# Fitting an Antibody to an Acidic Helical Surface

The target is a mobilization protein from Brucellaceae. The binder is an antibody Fv, with a heavy chain (HC) and a light chain (LC). The site poses a mixed chemical problem: helices offer greasy side chains to bury, and acidic ones surround them. A good binder must satisfy both without burying a charge that has no partner.

Everything here, structures and changes in binding alike, is computed, not measured. Residues are numbered sequentially along each chain. Each variant starts from the parent sequence, which is replaced only when a variant is predicted to bind better.

Target: MASSKQQAERLRKQRERQKEYRDRMRAERKPTRDDVARVFLHFMIAKAMKSGNQDGMEKLIDLLLDGLADQGFDKDASLDVIDDLIDR

Starting binder: VH: QVQLQQSGAELAKPGASVNLSCKASGYFFTLLYMHWVKQRPGQGLEWIGYINPSKGETSYNQQFKDKATLTADKSSSTAYMQLSRLTYEDSSVYYCARGRLTYPRRRGRMNVWGTGTTVTVSS VL: DVLMTQIPLSLPVSLGDQASISCRSSQNSLLSKNPNNLEWYLQKPGQSPKLLIYKVSNRASGVPDRFSGSGSGTDFTLKISRVEAEDLGVYYCFQSFQSPYTFGSGTKLEIK

The predicted pose of the binder on its target:
């Protein structure tokens, strides 16, 4: 069983690792997969809206959902991910 | 950043009308439902209704059906709520809150809120 | 209309305590087409409400894992494993499984 001092040392090291990770990501300016997907999704929605009708946007969303379903993803779960990407 | 910027405080007399605005930025305004919520001083939250900003489709809590009118202006990315025939009971903070996809229709999950607009009805 | 009853209305705690808030719906959510459309919001003093939990048990982005939601049907619970000062405020459950959508009456989490 870890002592109180050993537990404090573990917590301090965990905080150090988290800080180092954040500093590295900031320094690299590297997007995550989610960043790339979000930018692409926003771009595709913008293109659909410039085509001048709601029908185009709805077809884009249908194509995305159908493509995910073809790969075995649940549509409700897919919409949760899409919501998360839109929020970021 | 996704933001909902609400209009400033309103002071009105009984019987008047006010028009509250909620300007959206940082996301595609017509993609997601916009909800409106009332909070009386020191009291809880009441759902007023929502609007689909793309089609203008609305749904109202029946308690507010004859009180509130929801509209949206796509060109300015702004949702509006008009409160009519004001009484002292309408004195409250009113929030707009962004919901989920309008297509396919998705309910609830109001994850971005405006800062609220205070309406004070007094003689 | 679905009535959402919260218990307790006021919950005094010490920092570090576990807190538990109950929300009961007057109608069985399992009978709706959207049985999991139950959410929790926190309103800190002087602020707008903030989404904490959606679909009964999913934490919203940025919400610490000390918050957990559970429940089904008519009974739903929000738990906070270790209350921190930033958790103080009023908690509301919210149902959108049936129109009109309704909030619970609220539970004020406050220091003893």
């Amino acid at each position: 069983m870890a002592s109180s001092k050993q537990q404090a040392e573990r917590l301090r090291k965990q905080r150090e690792r988290q800080k180092e990770y954040r500093d590295r990501m900031r320094a690299e300016r590297k997007p995550t997969r989610d960043d790339v997907a979000r930018v692409f999704l926003h771009f595709m929605i913008a293109k659909a809206m410039k085509s001048g009708n709601q029908d185009g946007m709805e077809k884009l969303i249908d194509l995305l959902l159908d493509g995910l379903a073809d790969q075995g993803f649940d549509k409700d779960a897919s919409l949760d991910v899409i919501d998360d990407l839109i929020d970021r | 950043q996704v933001q909902l910027q609400q209009s400033g405080a309103e002071l009105a007399k009984p019987g008047a009308s006010v028009n509250l605005s909620c300007k959206a930025s940082g996301y595609f305004f017509t993609l997601l439902y916009m909800h409106w919520v009332k909070q009386r001083p020191g009291q809880g939250l009441e759902w007023i209704g929502y609007i689909n900003p793309s089609k203008g489709e609305t749904s109202y809590n029946q308690q507010f059906k004859d009180k509130a009118t929801l509209t949206a202006d796509k060109s300015s990315s702004t949702a509006y709520m008009q409160l009519s025939r004001l009484t002292y009971e309408d004195s409250s903070v009113y929030y707009c809150a962004r919901g989920r996809l309008t297509y396919p229709r998705r309910r609830g999950r109001m994850n971005v809120w405006g800062t609220g607009t205070t309406v004070t009805v007094s003689s | 209309d679905v009535l959402m009853t919260q218990i307790p209305l006021s919950l005094p705690v010490s920092l570090g305590d576990q807190a538990s808030i109950s929300c009961r719906s007057s109608q069985n959510s399992l009978l709706s087409k959207n049985p999991n459309n139950l959410e929790w919001y926190l309103q800190k003093p002087g602020q707008s409400p903030k989404l904490l939990i959606y679909k009964v048990s999913n934490r919203a982005s940025g919400v610490p894992d000390r918050f957990s939601g559970s429940g089904s049907g008519t009974d739903f619970t929000l738990k906070i494993s270790r209350v921190e000062a930033e958790d103080l405020g009023v908690y509301y459950c919210f149902q959108s499984f049936q129109s009109p959508y309704t909030f619970g009456s609220g539970t004020k989490l406050e220091i003893k």

On the target, I45, M49, M57, I61, L65, L79 and I86 supply the greasy surface, while D55, E58, D76, D80, D83 and D87 supply negative charge. Q54 is polar and uncharged. In the starting model, HC F28 and L31 cover greasy residues from CDR-H1, and an arginine-rich CDR-H3 faces the acids. LC K55 adds a salt bridge to D76 and D80.

## HC F28->S / R100->Y

If you make F28->S/R100->Y in this binder, binding to the target is predicted to go down. In the parent sequence, F28 in CDR-H1 rests against the target's I45, A46 and M49, and R100 in CDR-H3 forms salt bridges with D80 and D83. The variant has no reliably modelled placement. A likely reason is that small, polar serine covers greasy surface poorly, though the tyrosine edit may share the blame.

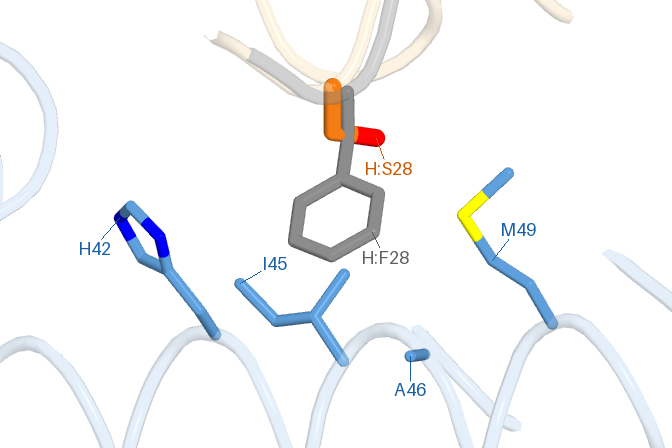
HC F28->S laid onto the earlier design's pose, with the old side chain gray, the new one orange and the target's H42, I45, A46 and M49 blue. Each close-up shows one of several predicted models, with close polar atoms joined by dashes; some don't hold up in repeat predictions, and the text doesn't count them.

## HC L31->P / R106->Y / N111->D

It seems that L31->P/R106->Y/N111->D, when placed in the parent sequence, is unfavorable to predicted binding. Before the edits, L31 in CDR-H1 touches M57 and I86. In CDR-H3, R106 pairs with D76 and lies along L79, and N111 hydrogen-bonds to D87. None of the replacements can be placed with confidence. Losing the positive charge of R106 beside D76 may contribute, but the three edits cannot be separated.

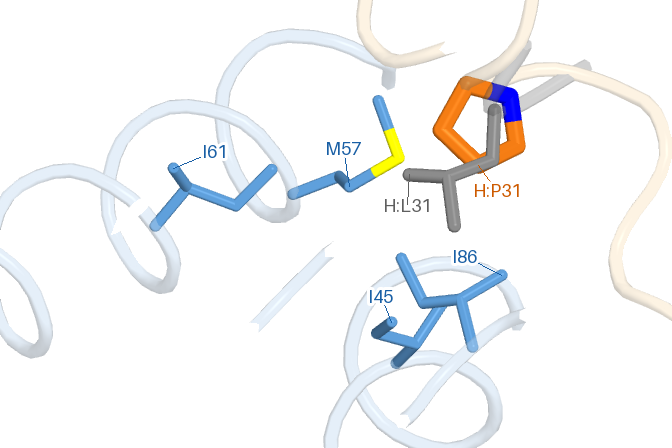
HC L31->P laid onto the earlier design's pose, with the target's I45, M57, I61 and I86.

## HC F28->I / L32->K

Predicted affinity after F28->I/L32->K stands above that of the parent sequence. Both edits are in CDR-H1. L32 makes no lasting contact, whereas K32 forms salt bridges with D83 and D87. I28 gives up the phenylalanine's contacts without settling on new ones. Nearby, L31 trades I86 for M49, and HC K55 gains a salt bridge to D55, while R100 loses its bridge to D83. The new positive charge among acids plausibly helps, but the pair was tested together. Both edits enter the parent sequence.

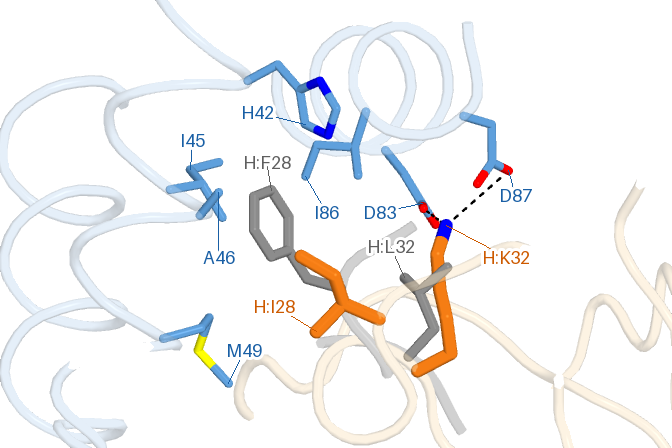
HC F28->I and L32->K, with the target's H42, I45, A46, M49, D83, I86 and D87.

## HC T30->V / LC N58->R

If you make HC T30->V/LC N58->R in this binder, predicted binding to the target stays put. HC T30 in CDR-H1 has only glancing contact with M49 and Q54, and V30 has the same. LC N58 in CDR-L2 has no steady partner, and neither does R58. With so little contact before or after, a level result is unsurprising. The parent sequence is unchanged.

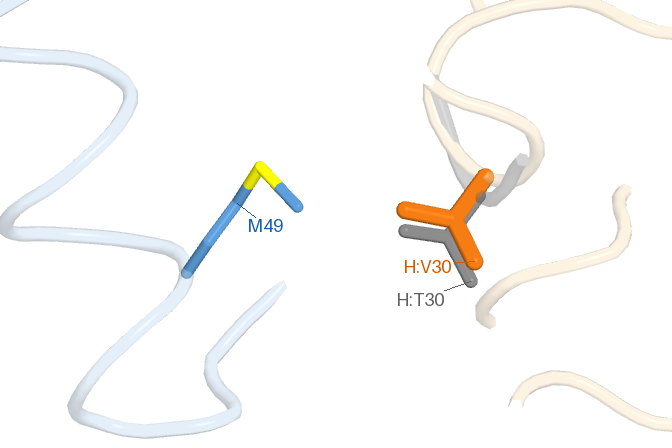
HC T30->V, with the target's M49.

## HC T30->V / T102->K

It seems that T30->V/T102->K, when placed in the parent sequence, is unfavorable to predicted binding. T102 in CDR-H3 hydrogen-bonds to Q54 through both its backbone and its side chain. K102 instead forms a salt bridge with E58. V30 now reaches Q54, including through a backbone hydrogen bond, and I28 gains I45, A48 and M49. However, the binder shifts, L31 loses I45 and M49, and HC S54 loses its hydrogen bond to Q54. One reading is that the new charge pair does not repay the lost polar and greasy contacts.

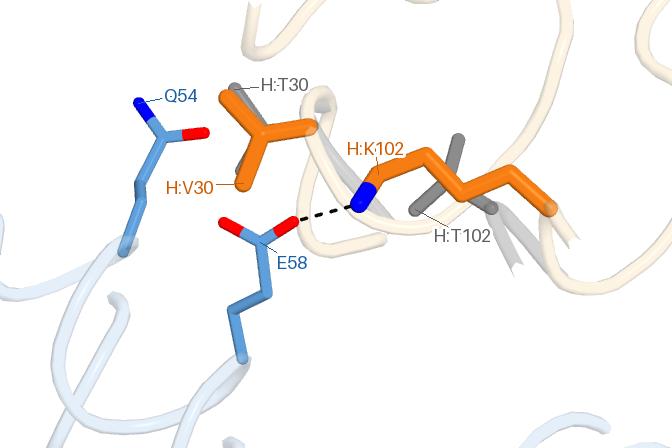
HC T102->K and T30->V, the old binder laid onto the new pose, with the target's Q54 and E58.

## HC T102->K / R105->T

Predicted affinity after T102->K/R105->T stands below that of the parent sequence. K102 again exchanges the hydrogen bonds to Q54 for a salt bridge with E58. R105, also in CDR-H3, has no steady contact, and T105 only grazes D76. L31 picks up I61 but loses I45 and M49, and S54 again loses Q54. As before, the gain in charge pairing may be too small to cover what is given up.

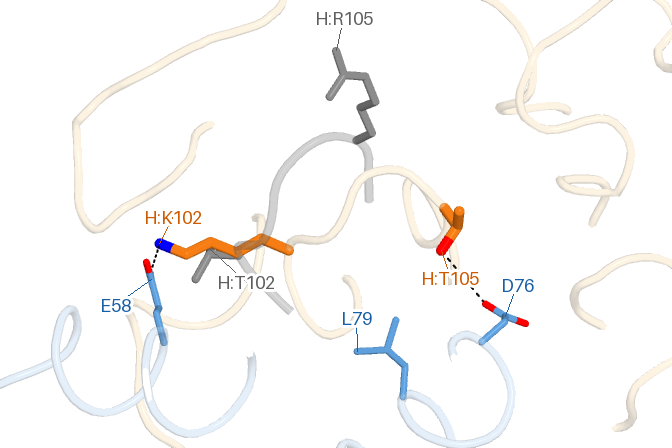
HC T102->K and R105->T, the old binder laid onto the new pose, with the target's E58, D76 and L79.

## HC R100->K / T102->K / R105->T

If you make R100->K/T102->K/R105->T in this binder, predicted binding to the target goes up. This is the previous variant plus R100->K, so that one edit turns a loss into a gain, at least in this company. R100 pairs with D76 and D80, while K100 pairs with D83. K102 still bridges to E58. The binder shifts, and I28 now meets M49, Q54 and M57. Lysine keeps the positive charge with a different shape, which may let the loop settle differently. All three edits enter the parent sequence.

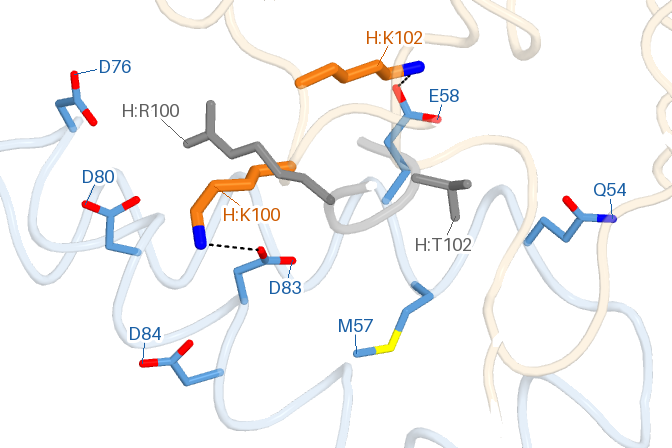
HC R100->K and T102->K, with the target's Q54, M57, E58, D76, D80, D83 and D84.

## HC I28->L / L31->F / S54->N

It seems that I28->L/L31->F/S54->N, when placed in the parent sequence, is strongly unfavorable to predicted binding. I28 touches M49, Q54 and M57, whereas L28 touches M49 and I86. L31 covers M57, E58 and I61, and F31 swaps E58 for Q54. In CDR-H2, S54 hydrogen-bonds to E58, but N54 only rests against Q54. The lost polar link to an acid is a plausible cost, although all three edits are in play.

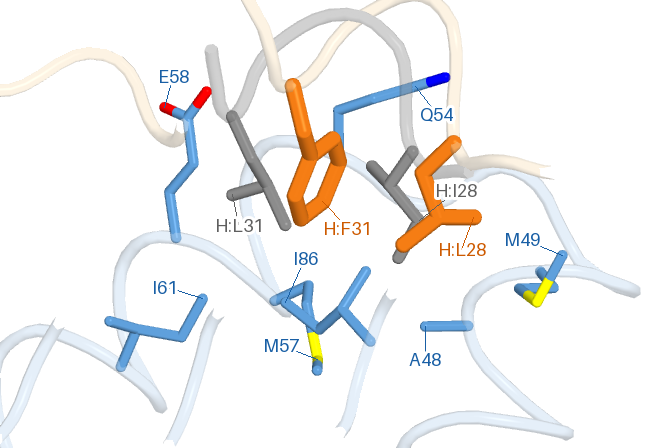
HC L31->F and I28->L, with the target's A48, M49, Q54, M57, E58, I61 and I86.

## HC T30->Y / K100->Y

Predicted affinity after T30->Y/K100->Y stands far below that of the parent sequence. T30 holds Q54 with backbone and side-chain hydrogen bonds. Y30 keeps a side-chain hydrogen bond to Q54's backbone and also touches E58. K100 forms a salt bridge with D83, while Y100 hydrogen-bonds to D80 and to the backbone of L79 and D80. The variant is not short of contacts, so the cost may lie in replacing a positive charge with a neutral ring.

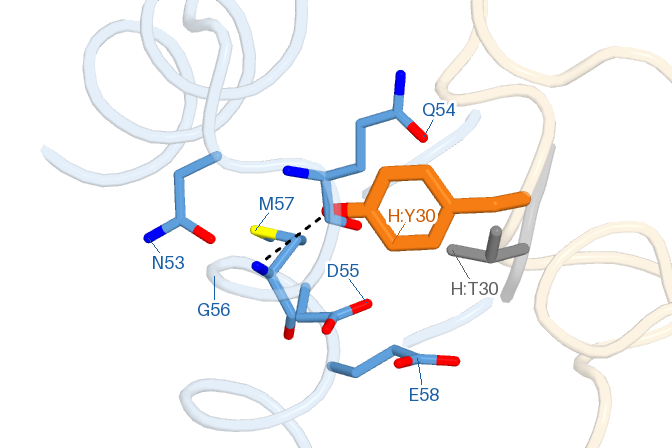
HC T30->Y, with the target's N53, Q54, D55, G56, M57 and E58.

## HC I28->L / L31->F

If you make I28->L/L31->F in this binder, predicted binding to the target goes down. L28 keeps M49 and Q54 but loses M57. F31 keeps M57, E58 and I61 and adds Q54. The contacts barely change and do not explain the drop. The comparison is still useful: adding S54->N to this same pair gave a much larger predicted loss, so the asparagine probably does harm of its own.

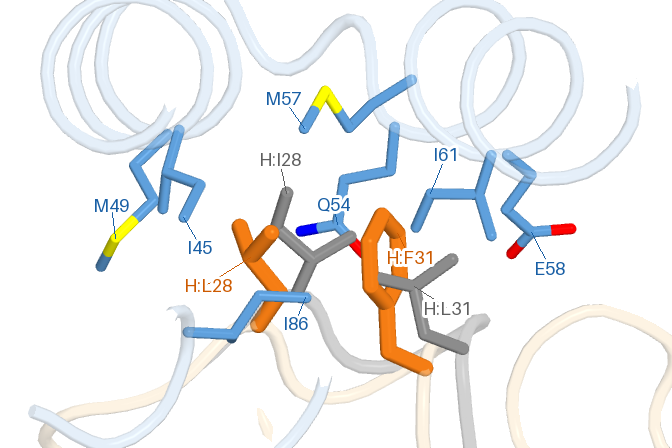
HC L31->F and I28->L, with the target's I45, M49, Q54, M57, E58, I61 and I86.

## HC T30->S / R106->Y / R109->Q

It seems that T30->S/R106->Y/R109->Q, when placed in the parent sequence, is strongly unfavorable to predicted binding. S30 keeps the hydrogen bonds to Q54 and adds one to E58. In CDR-H3, R106 forms salt bridges with D76 and D80 and lies against L79. Y106 keeps L79 and hydrogen-bonds to D80, but carries no charge. R109 pairs with D76, while Q109 finds no steady partner. Two positive charges leave an acidic patch, which probably matters most.

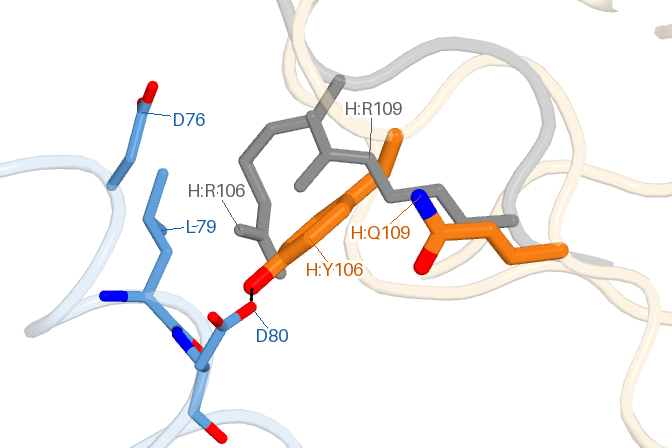
HC R106->Y and R109->Q, with the target's D76, L79 and D80.

## HC L31->F / S54->R

Predicted affinity after L31->F/S54->R stands far below that of the parent sequence. L31 covers M57, E58 and I61, and S54 hydrogen-bonds to E58. Arginine might look like a natural partner for that acid, yet the model finds no dependable placement for either new side chain. Both are bulkier than the ones they replace, so crowding is a possible cause.

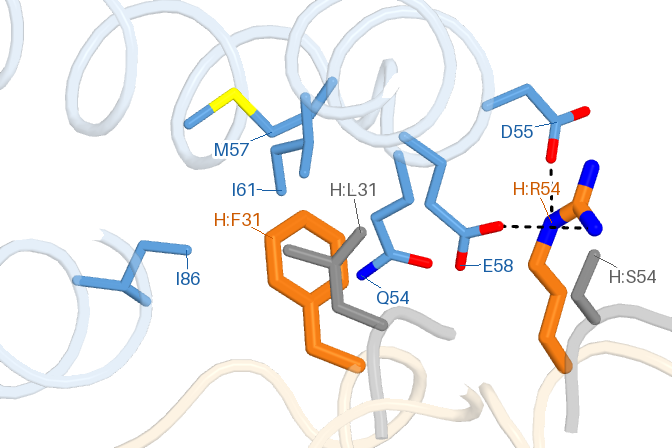
HC L31->F and S54->R, with the target's Q54, D55, M57, E58, I61 and I86.

## HC R98->Y / R106->V

If you make R98->Y/R106->V in this binder, predicted binding to the target goes down sharply. R98, in CDR-H3, pairs with D87, and R106 pairs with D76 and D80 while lying against L79. Neither replacement is placed reliably. Valine could still meet L79 but has no charge to offer the acids, a likely part of the loss.

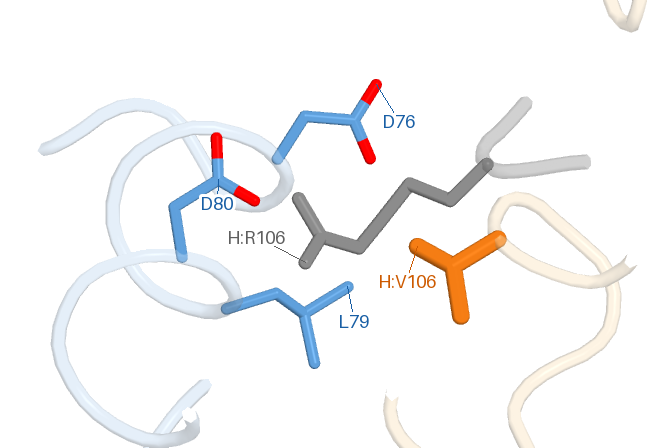
HC R106->V, with the target's D76, L79 and D80.

## HC I28->D / L101->V / K102->Y

It seems that I28->D/L101->V/K102->Y, when placed in the parent sequence, is strongly unfavorable to predicted binding. D28 loses all of I28's contacts. L101, in CDR-H3, covers L79, I82, D83 and I86, but V101 only grazes D83. K102 gives up its salt bridge with E58, and Y102 lands on I45, I61 and I86 as the whole binder takes a different position. A negative charge where a greasy side chain sat is a plausible culprit, though not an isolated one.

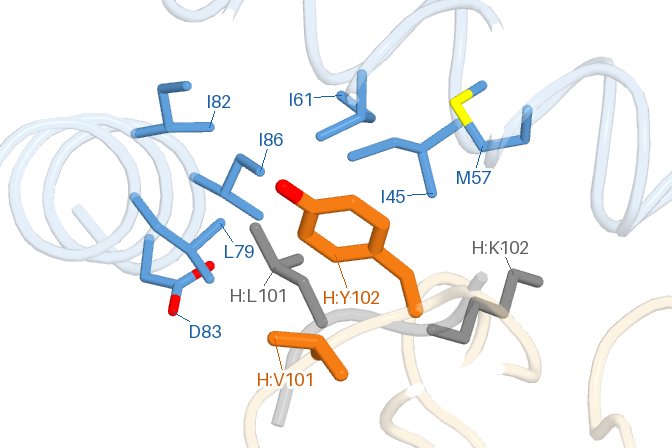
HC K102->Y and L101->V, the old binder laid onto the new pose, with the target's I45, M57, I61, L79, I82, D83 and I86.

## HC T30->V / R98->A

Predicted affinity after T30->V/R98->A stands above that of the parent sequence. V30 keeps the backbone hydrogen bond to Q54 and loses the side-chain one. A98 gives up the salt bridge with D87, and K32 loses its bridges to D83 and D87. In return, framework residue HC K74 forms a salt bridge with D55 and a backbone hydrogen bond to Q54. The tally of contacts does not clearly explain the gain. Both edits enter the parent sequence.

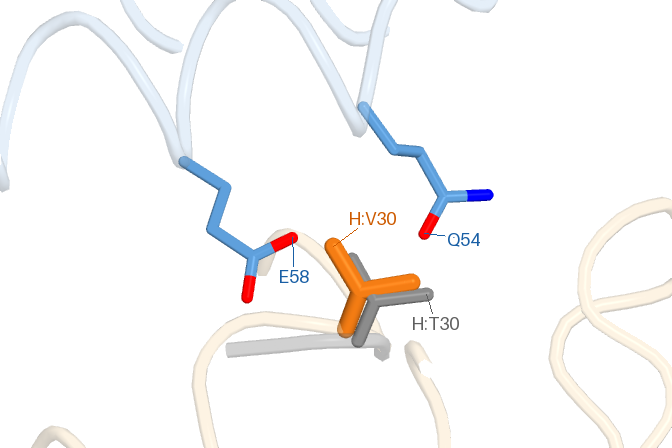
HC T30->V, with the target's Q54 and E58.

## HC V30->F / L101->V / N111->D

If you make V30->F/L101->V/N111->D in this binder, predicted binding to the target falls steeply. V30 sits against Q54, L101 covers L79, I82 and D83, and N111 lies at the fringe near D87. No replacement has a trustworthy placement. N111->D brings a negative charge towards a negative residue, which may hurt, but the edits arrive together.

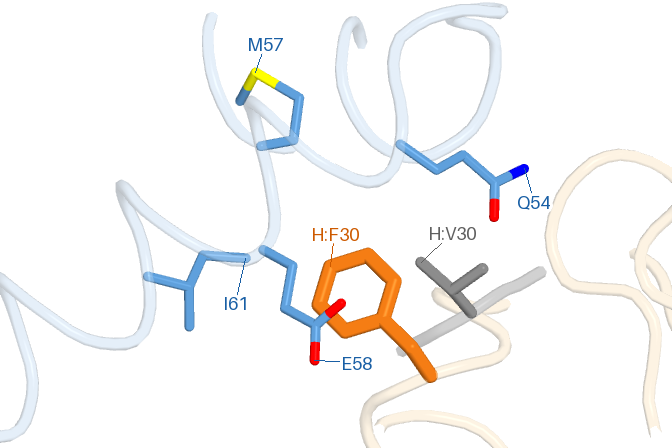
HC V30->F, with the target's Q54, M57, E58 and I61.

## HC V30->S / LC K55->R

It seems that HC V30->S/LC K55->R, when placed in the parent sequence, is strongly unfavorable to predicted binding. S30 keeps V30's contacts with Q54 and adds side-chain hydrogen bonds to Q54 and E58. In CDR-L2, R55 keeps the salt bridges to D76 and D80. On paper nothing is lost, so the contacts leave this result unexplained.

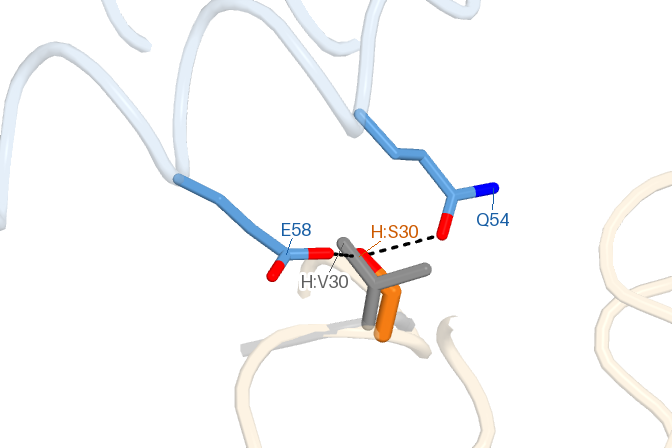
HC V30->S, with the target's Q54 and E58.

## LC L38->F / N58->R

Predicted affinity after L38->F/N58->R stands level with that of the parent sequence. L38 in CDR-L1 has no steady target contact, and F38 has none either. N58 only skims D80, while R58 forms a salt bridge with it. HC R106 and R109 and LC K55 already pair with D80, so another positive charge may add little.

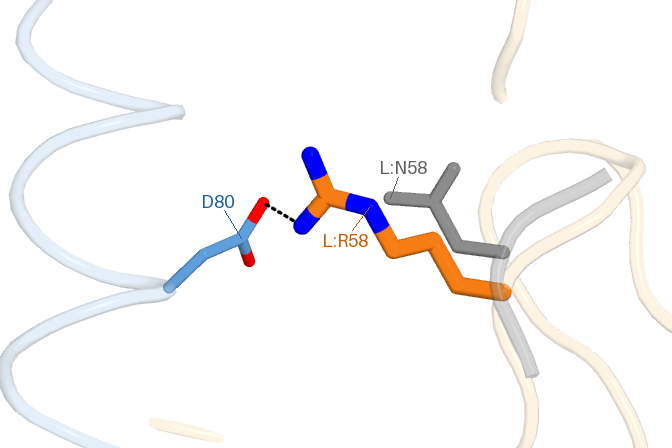
LC N58->R, with the target's D80.

## The best design

The best design is the variant carrying HC F28->I, T30->V, L32->K, R98->A, R100->K, T102->K and R105->T, with the light chain unchanged. Its predicted binding is far better than the starting binder's, and its modelled interface is confident.

Final binder: VH: QVQLQQSGAELAKPGASVNLSCKASGYIFVLKYMHWVKQRPGQGLEWIGYINPSKGETSYNQQFKDKATLTADKSSSTAYMQLSRLTYEDSSVYYCAAGKLKYPTRRGRMNVWGTGTTVTVSS VL: DVLMTQIPLSLPVSLGDQASISCRSSQNSLLSKNPNNLEWYLQKPGQSPKLLIYKVSNRASGVPDRFSGSGSGTDFTLKISRVEAEDLGVYYCFQSFQSPYTFGSGTKLEIK

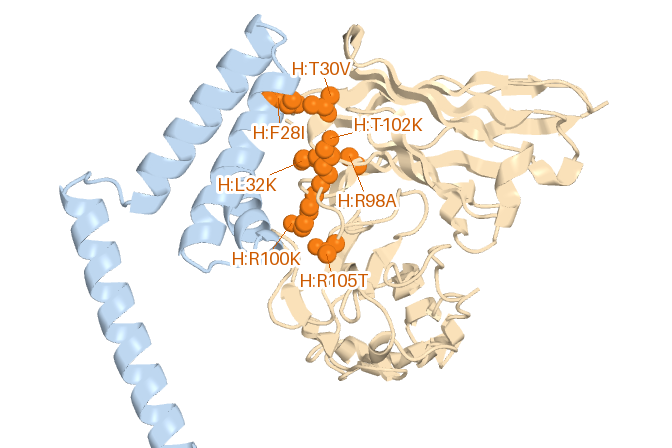
The whole final complex, with the target pale blue, the binder pale orange and the side chains that differ from the start as orange spheres.

## What this target wants from a binder

The predictions favor a greasy CDR-H1 set against I45, M49, M57 and I61. Isoleucine at HC 28 and leucine at HC 31 fill this role in the best design. Every variant that replaces L31 loses, as does every one that replaces I28, though always alongside other edits. Valine at HC 30 belongs to the best design, but its value depends on its company: it was also part of a level result and a loss.

CDR-H3 needs positive charge for the acids. HC R106 and R109 serve D76 and D80, K102 serves E58, and K100 sits by D83. Lysine at 100 is the best-supported choice, because adding it alone reversed a loss. Neutral replacements at 100 and 106 lose in every variant tried. Between these charges, HC L101 covers L79 and I82, and both variants that shorten it to valine fare far worse.

More charge is not always better. HC R98 gives way to alanine in a winning pair, and an extra arginine at LC 58 brings no predicted gain. The predictions also favor keeping the small serine at HC 54, and advise against an aspartate at HC 28 or HC 111, with the caution that neither was tested alone.